The site on the archaeal ribonuclease VapC posed a problem of mixed chemistry. Its helices presented leucine and isoleucine side chains among lysines, arginines and acidic residues, so a binder had to cover nonpolar surface while accommodating charges that are costly to remove from water. The starting point was a helical minibinder of 69 residues.

Target sequence: MTEHYYFDTSIWIDIYDKRGYHGEAAKKLMEKIIMGDHLILYSDIIILELKKLDFSEQEILALFKIAKPDHMRRVHTSKEHIEQARKLAKERDVPLGDALHALLTRENDAQLVSRDRDFEKLKDITITKKPEDLL

Starting binder sequence: GSESEVVLELFFEFGENIDDRVAFLRIRLEDADDEERERRLDEYEELAEEEGGEKAEQLREVARRLRER

This is the structural model for those sequences.
């Protein structure tokens, strides 16, 4: 059975940095997902968040190339997802991007991967796990 | 379609400058062939022209850069 994983932006940053315990764990998880023939899901907001953090186009493409095309898939974002995410962001006092990540993860039956404690405010929507907890 | 409306909403909401917006669409359309890329750019321009103003100007410049490269 193909398992779906959704990495928030912080996990992509950890893979890019390749340093210390966090980078090693994220890289090992990615390798495990590829070796198991599973899928890493992403959305348009991941691209925009990486650009906001000054990743170049080339750096983003290089990160995605590790798993594309066979082990990575873009998921669709709907107007309904954006509307729901805005409501959650306001009600739960979380960033709009995090609310959207949680909603897309649930919609696509994925495991959200993150170290961000803001997702504790969204645990009724999806359960978040750290990379090391999935090794 | 409604997917293009969402792409533009994210483009304007989360893109901070024209270079980031160009990079976003280039990455988003990387896997599209030339016919599909042109079709999507036409859709984005049409939607942005309906709003007019600075959004239309921004999207026209982004589309110009994407068609040149």
């Amino acid at each position: 059975m193909t398992e779906h994983y959704y990495f928030d932006t912080s996990i992509w940053i950890d893979i890019y940095d390749k340093r210390g315990y966090h980078g090693e764990a994220a890289k090992k998880l990615m390798e495990k997902i590829i070796m198991g023939d599973h899928l890493i899901l992403y959305s348009d907001i991941i691209i925009l968040e990486l650009k906001k953090l000054d990743f170049s186009e080339q750096e983003i493409l290089a990160l995605f190339k590790i798993a594309k095309p066979d082990h990575m898939r873009r998921v669709h974002t709907s107007k309904e997802h954006i509307e729901q995410a805005r409501k959650l962001a306001k009600e739960r006092d979380v960033p709009l991007g995090d609310a959207l990540h949680a909603l897309l993860t649930r919609e696509n039956d994925a495991q959200l991967v993150s170290r961000d404690r803001d997702f504790e405010k969204l645990k009724d929507i999806t359960i978040t796990k750290k990379p090391e907890d999935l090794l | 379609g409604s997917e293009s409306e969402v792409v533009l909403e994210l483009f304007f909401e989360f893109g901070e400058n024209i270079d980031d917006r160009v990079a976003f669409l280039r990455i988003r359309l990387e896997d599209a062939d030339d016919e599909e890329r042109e079709r999507r750019l036409d859709e984005y321009e049409e939607l942005a022209e309906e709003e007019g103003g600075e959004k239309a100007e921004q999207l026209r410049e982004v589309a110009r850069r994407l068609r040149e490269r």

Every structure and binding outcome described here was computed, and none was measured.

## Round 1: R28F and E30D

The mutations R28F and E30D gave a large predicted loss against the starting design. The binder's Arg28 had formed a salt bridge with target Asp44 beside target Arg74, while its Glu30 had grazed target Leu61 and Lys68. The variant could not be placed reliably. Phenylalanine, lacking any polar group, may have suited the charged patch poorly, although the mutations were not separated.

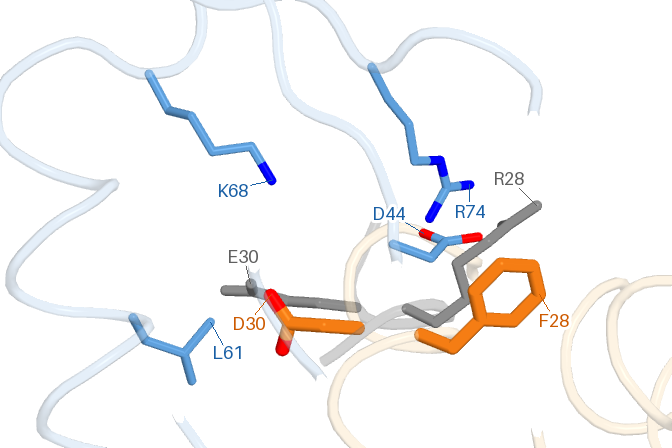
R28F and E30D with target Asp44, Leu61, Lys68 and Arg74, showing old side chains in gray, new ones in orange and target residues in blue. Throughout, dashed lines are the polar contacts of just the one model drawn; only those that persist from model to model count as bonds in the text.

## Round 2: G1S and E51L

G1S and E51L were predicted to be helpful, and both were carried forward. Neither the binder's first residue nor position 51, in its third helix, made steady contact with the target before or after. A salt bridge from binder Asp31 to target Lys68 disappeared, and the contacts did not explain the gain.

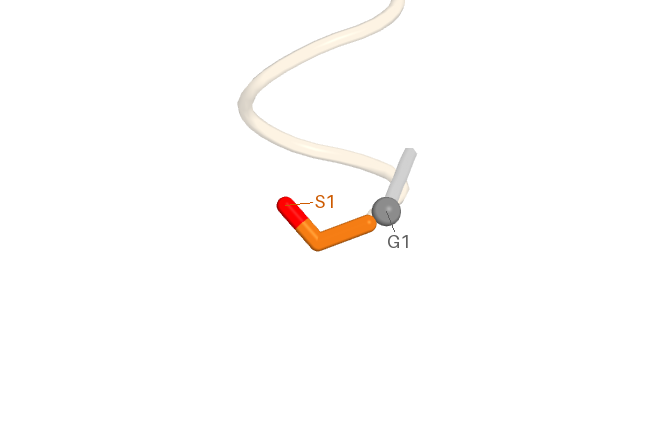
G1S, with no target residue close enough to be drawn.

## Round 3: E3Y and E16K

With E3Y and E16K, predicted affinity fell far below that of the best design so far. Binder Glu3 had paired with target Arg74 and rested against His76, and binder Glu16 had paired with target Lys52. No dependable complex emerged, perhaps because lysine at position 16 turned an attraction into a repulsion.

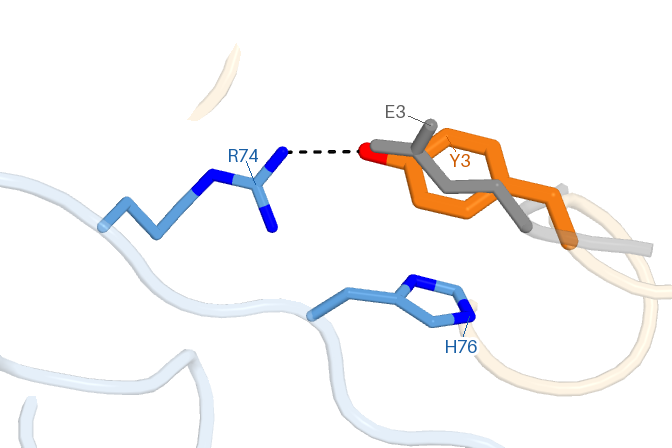
E3Y with target Arg74 and His76.

## Round 4: E16M and R26Y

E16M and R26Y were predicted to be harmless but were not kept. Salt bridges to target Lys52 and Glu57 were lost as binder Met16 turned to target Leu48 and binder Tyr26 lay against target Glu57 and Leu61. New salt bridges, from binder Asp31 to target Lys68 and binder Arg69 to target Glu57, may have compensated.

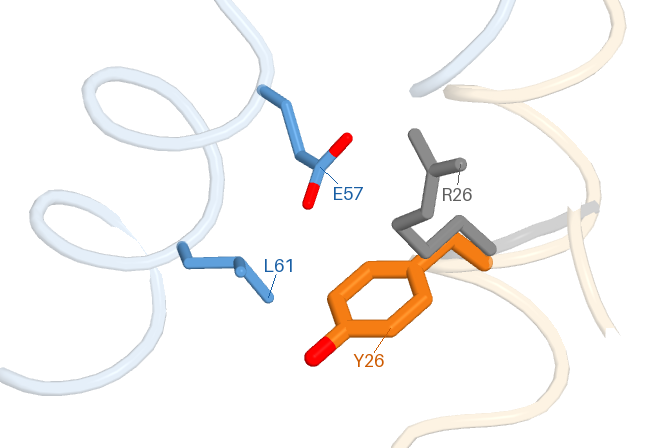
R26Y with target Glu57 and Leu61.

## Round 5: V6S and R28Y

V6S and R28Y left predicted affinity about the same and were set aside. Binder Val6 had lain against target Thr77, Ser78 and Lys79, whereas serine hydrogen-bonded to the Thr77 backbone and still touched Ser78. Binder Tyr28 met target Asp44 and Arg74 without the former salt bridge, suggesting that this ion pair was dispensable here.

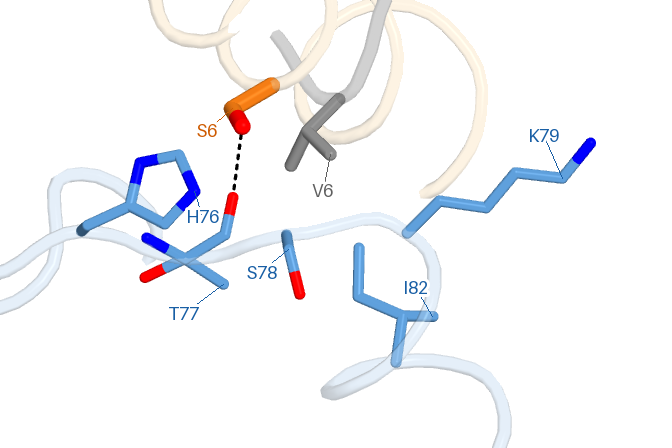
V6S with target His76, Thr77, Ser78, Lys79 and Ile82.

## Round 6: F24A and I27E

F24A and I27E made the design far less likely to bind, by the model. In the binder's second helix, Phe24 had covered target Asp44, Ile47 and Leu48, and Ile27 had nestled among target Ile47, Glu57, Ile60 and Leu61. The variant had no well-defined placement. Alanine probably left nonpolar surface uncovered, while glutamate would have brought a charge among aliphatic groups and beside another acid.

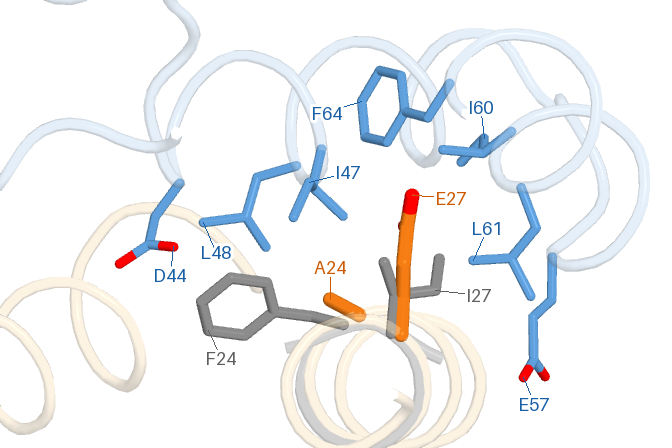
F24A and I27E laid onto the earlier design's pose, with target Asp44, Ile47, Leu48, Glu57, Ile60, Leu61 and Phe64.

## Round 7: V6D and F24K

V6D and F24K were predicted to be very harmful. Both put charges where nonpolar binder side chains had met the target, at its Thr77 loop and at its Ile47 and Leu48. The cost of burying those charges may explain why no convincing complex was found.

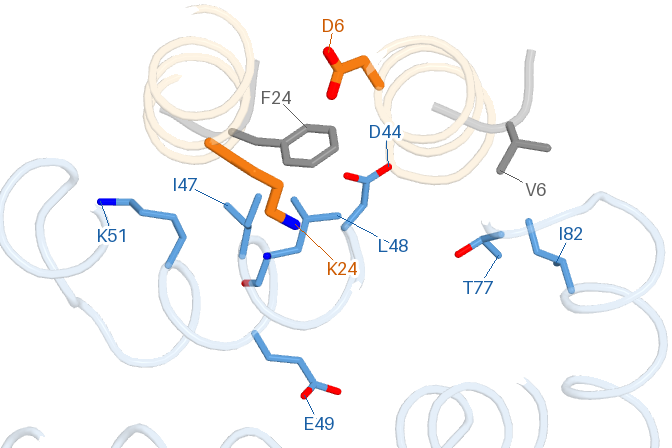
V6D and F24K laid onto the earlier design's pose, with target residues including Asp44, Ile47, Leu48, Thr77 and Ile82.

## Round 8: F11L and R64E

F11L and R64E produced a large predicted gain and joined G1S and E51L in the best design so far. In the binder's first helix, Phe11 had made no steady target contact, and leucine only brushed target Leu48. Position 64, in the fourth helix, made none with either residue. However, binder Leu10 now reached target Thr77, and binder Phe14 reached target Gly97. The smaller residue may have let the first helix settle more closely, although R64E could also have contributed.

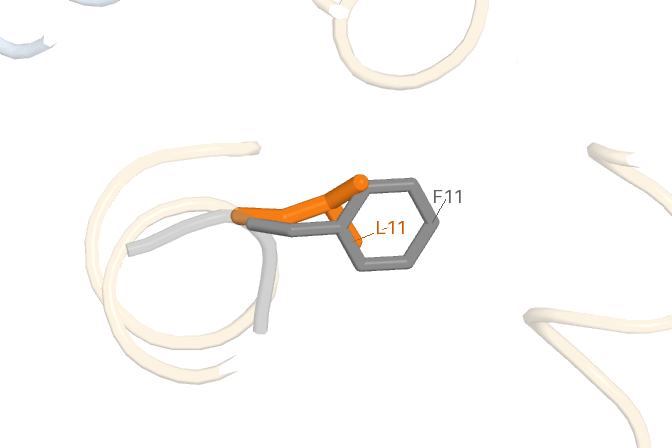
F11L, with no target residue near enough to be shown.

## Round 9: E16D and F24E

The variant carrying E16D and F24E was predicted to bind far worse, and its position on the target was uncertain. Aspartate shortened the binder side chain that had reached target Lys52. Glutamate at position 24 replaced a ring against target Ile47 and Leu48 with a charge that target Asp44 would probably repel.

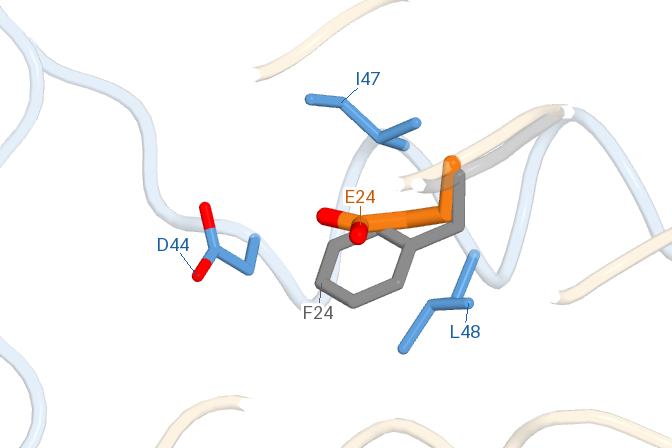
F24E with target Asp44, Ile47 and Leu48.

## Round 10: E13M and E16D

E13M and E16D were neutral in the prediction and were not retained. Binder Met13 gave up glutamate's salt bridge with target Arg86 but kept contact with Leu96 and added Ile82. Binder Asp16 merely skimmed target Lys52, losing that salt bridge too. Added nonpolar contact may have offset these losses, and the tolerance of E16D here pointed to F24E as the likelier cause of the previous result.

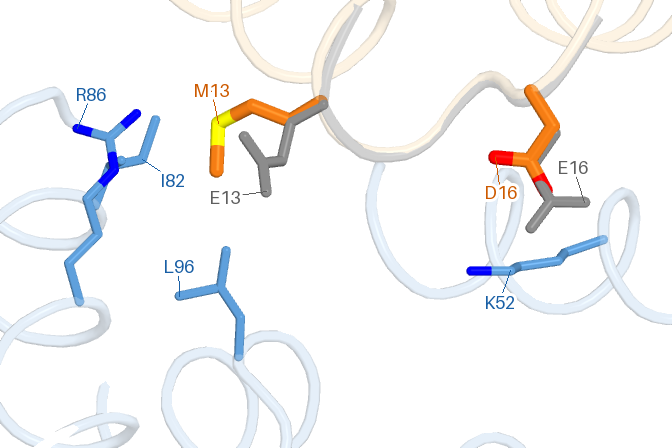
E13M and E16D with target Lys52, Ile82, Arg86 and Leu96.

## Round 11: V7K and L11F

After V7K and L11F, predicted affinity decreased sharply. Binder Val7 and Leu11 had only lightly touched target Asp44 and Leu48, respectively, yet the variant could not be positioned with confidence. Such marginal contacts explained little, although the larger side chains may have disturbed the seating of the first helix.

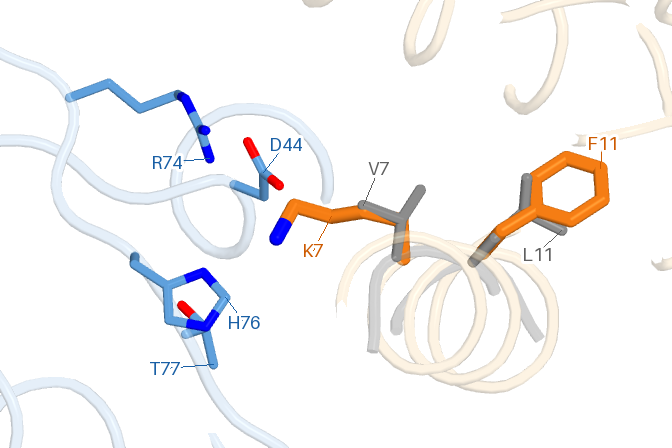
V7K and L11F with target Asp44, Arg74, His76 and Thr77.

## Round 12: F24M and E30D

F24M and E30D brought a predicted loss. Binder Met24 still met target Asp44, Ile47 and Leu48, while binder Asp30 lost glutamate's faint contact with target Leu61. A flexible methionine may have covered the patch less well than a flat ring, but E30D could have shared responsibility.

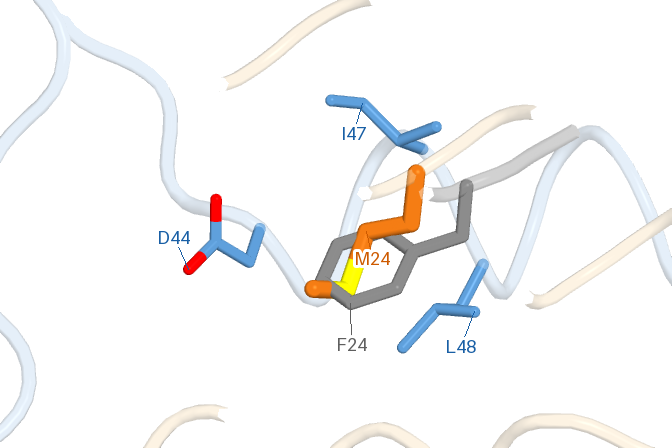
F24M with target Asp44, Ile47 and Leu48.

## Round 13: F24Q and I27L

F24Q and I27L were predicted to be strongly harmful. The original binder residues had both touched target Ile47, and without them no reliable arrangement was found. Glutamine's polar amide probably suited this surface poorly, and leucine, although nonpolar, branches differently from isoleucine and may have fitted less well.

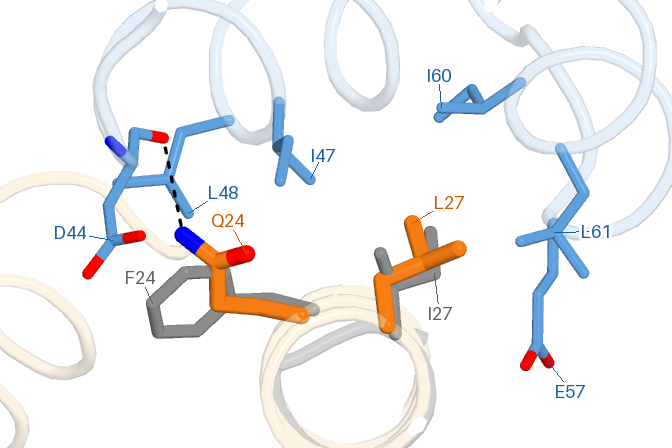
F24Q and I27L with target Asp44, Ile47, Leu48, Glu57, Ile60 and Leu61.

## Round 14: E3D and R26L

E3D and R26L led to a large predicted loss. Binder Glu3 had leaned on target His76, and binder Arg26 had formed a salt bridge with target Glu57. Neither replacement held a steady contact, and the binder shifted on the target. Since tyrosine at position 26 had been tolerated, reach may have mattered more than charge.

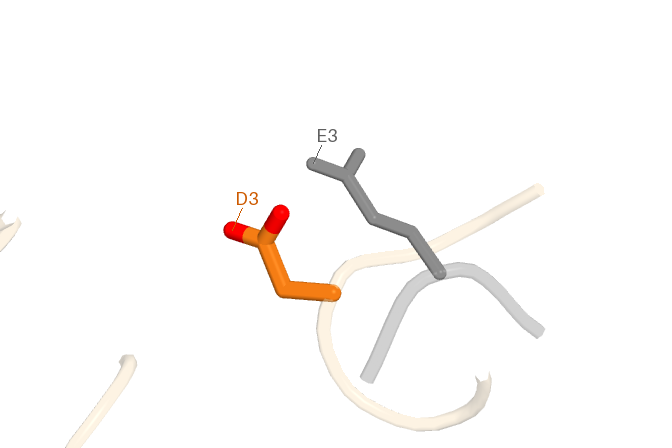
E3D with the old binder laid onto the new pose and no target residue close enough to be drawn.

## Round 15: V6Q and F24V

With V6Q and F24V, the design was less likely to bind, by the model. Binder Gln6 hydrogen-bonded to target His76 and stayed against Ser78, but gave up valine's contacts with Thr77, Lys79 and Ile82. Binder Val24 kept phenylalanine's partners with a smaller surface, and binder Glu9 lost target Ile82 and Arg86. Both helices may therefore have fitted less snugly.

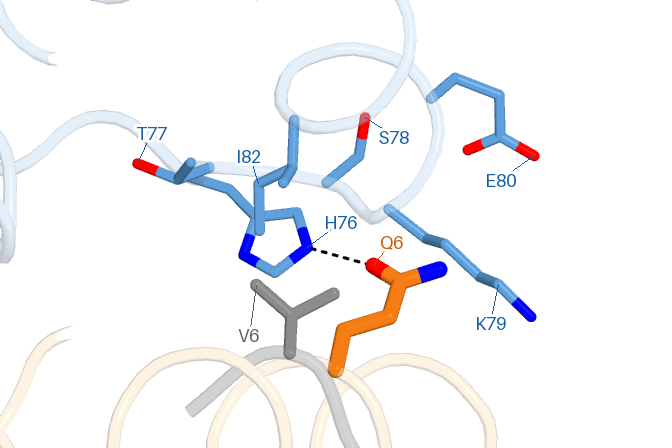
V6Q with target His76, Thr77, Ser78, Lys79, Glu80 and Ile82.

## Round 16: E30R and L59F

E30R and L59F increased predicted affinity, and both were kept. In the loop after the binder's second helix, Arg30 lay against target Leu61, which glutamate had only grazed. Binder position 59, in the fourth helix, made no steady target contact either way. Arginine's long side chain may have extended the covered surface, though an effect of Phe59 on the fold could not be excluded.

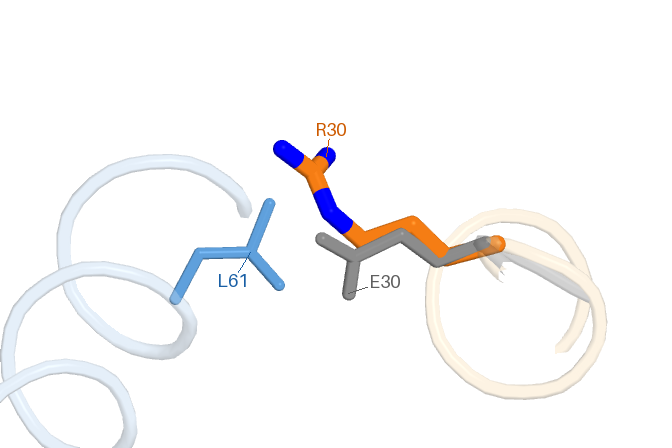
E30R with target Leu61.

## The resulting design and the demands of the site

The best design overall carried G1S, F11L, E30R, E51L, L59F and R64E. It was predicted to bind far better than the starting design, through a confidently modelled interface.

Final binder sequence: SSESEVVLELLFEFGENIDDRVAFLRIRLRDADDEERERRLDEYEELAEELGGEKAEQFREVAERLRER

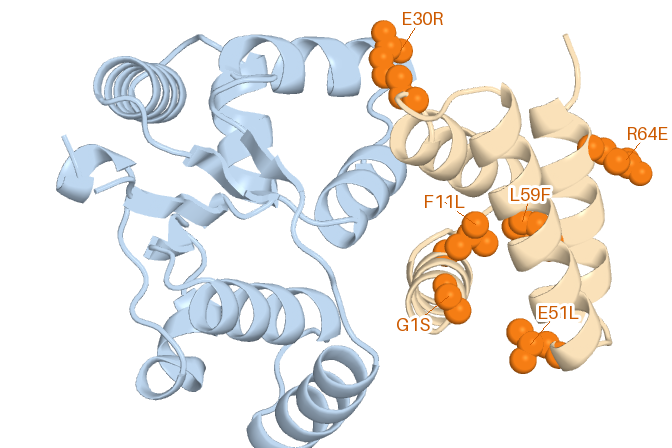
The whole final complex, with the target in pale blue, the binder in pale orange and side chains that differ from the start as orange spheres.

The predictions favored two binder helices with nonpolar faces. On the first, Val6 and Leu10 covered target Thr77 and Ile82, while Phe14 lay among target Ile45, Leu48, Leu96, Gly97 and Leu100, although binder positions 10 and 14 were never varied. On the second, Phe24 and Ile27 covered the patch around target Ile47. Every variant that replaced Phe24 was predicted to bind worse, less severely with methionine or valine, though each carried a second mutation.

Around this core, the favored design placed glutamates at binder positions 5, 9, 13 and 16 opposite target Lys79, Arg86 and Lys52, and arginines at 26 and 30 against target Glu57 and Leu61. Several salt bridges appeared exchangeable for other contacts. Within the limits of paired mutations, the predictions favored leucine at binder position 11, an aromatic ring at 24, isoleucine at 27 and long side chains at 26 and 30. They disfavored small, polar or charged residues at 24, charges on the nonpolar faces, and a lysine facing target Lys52.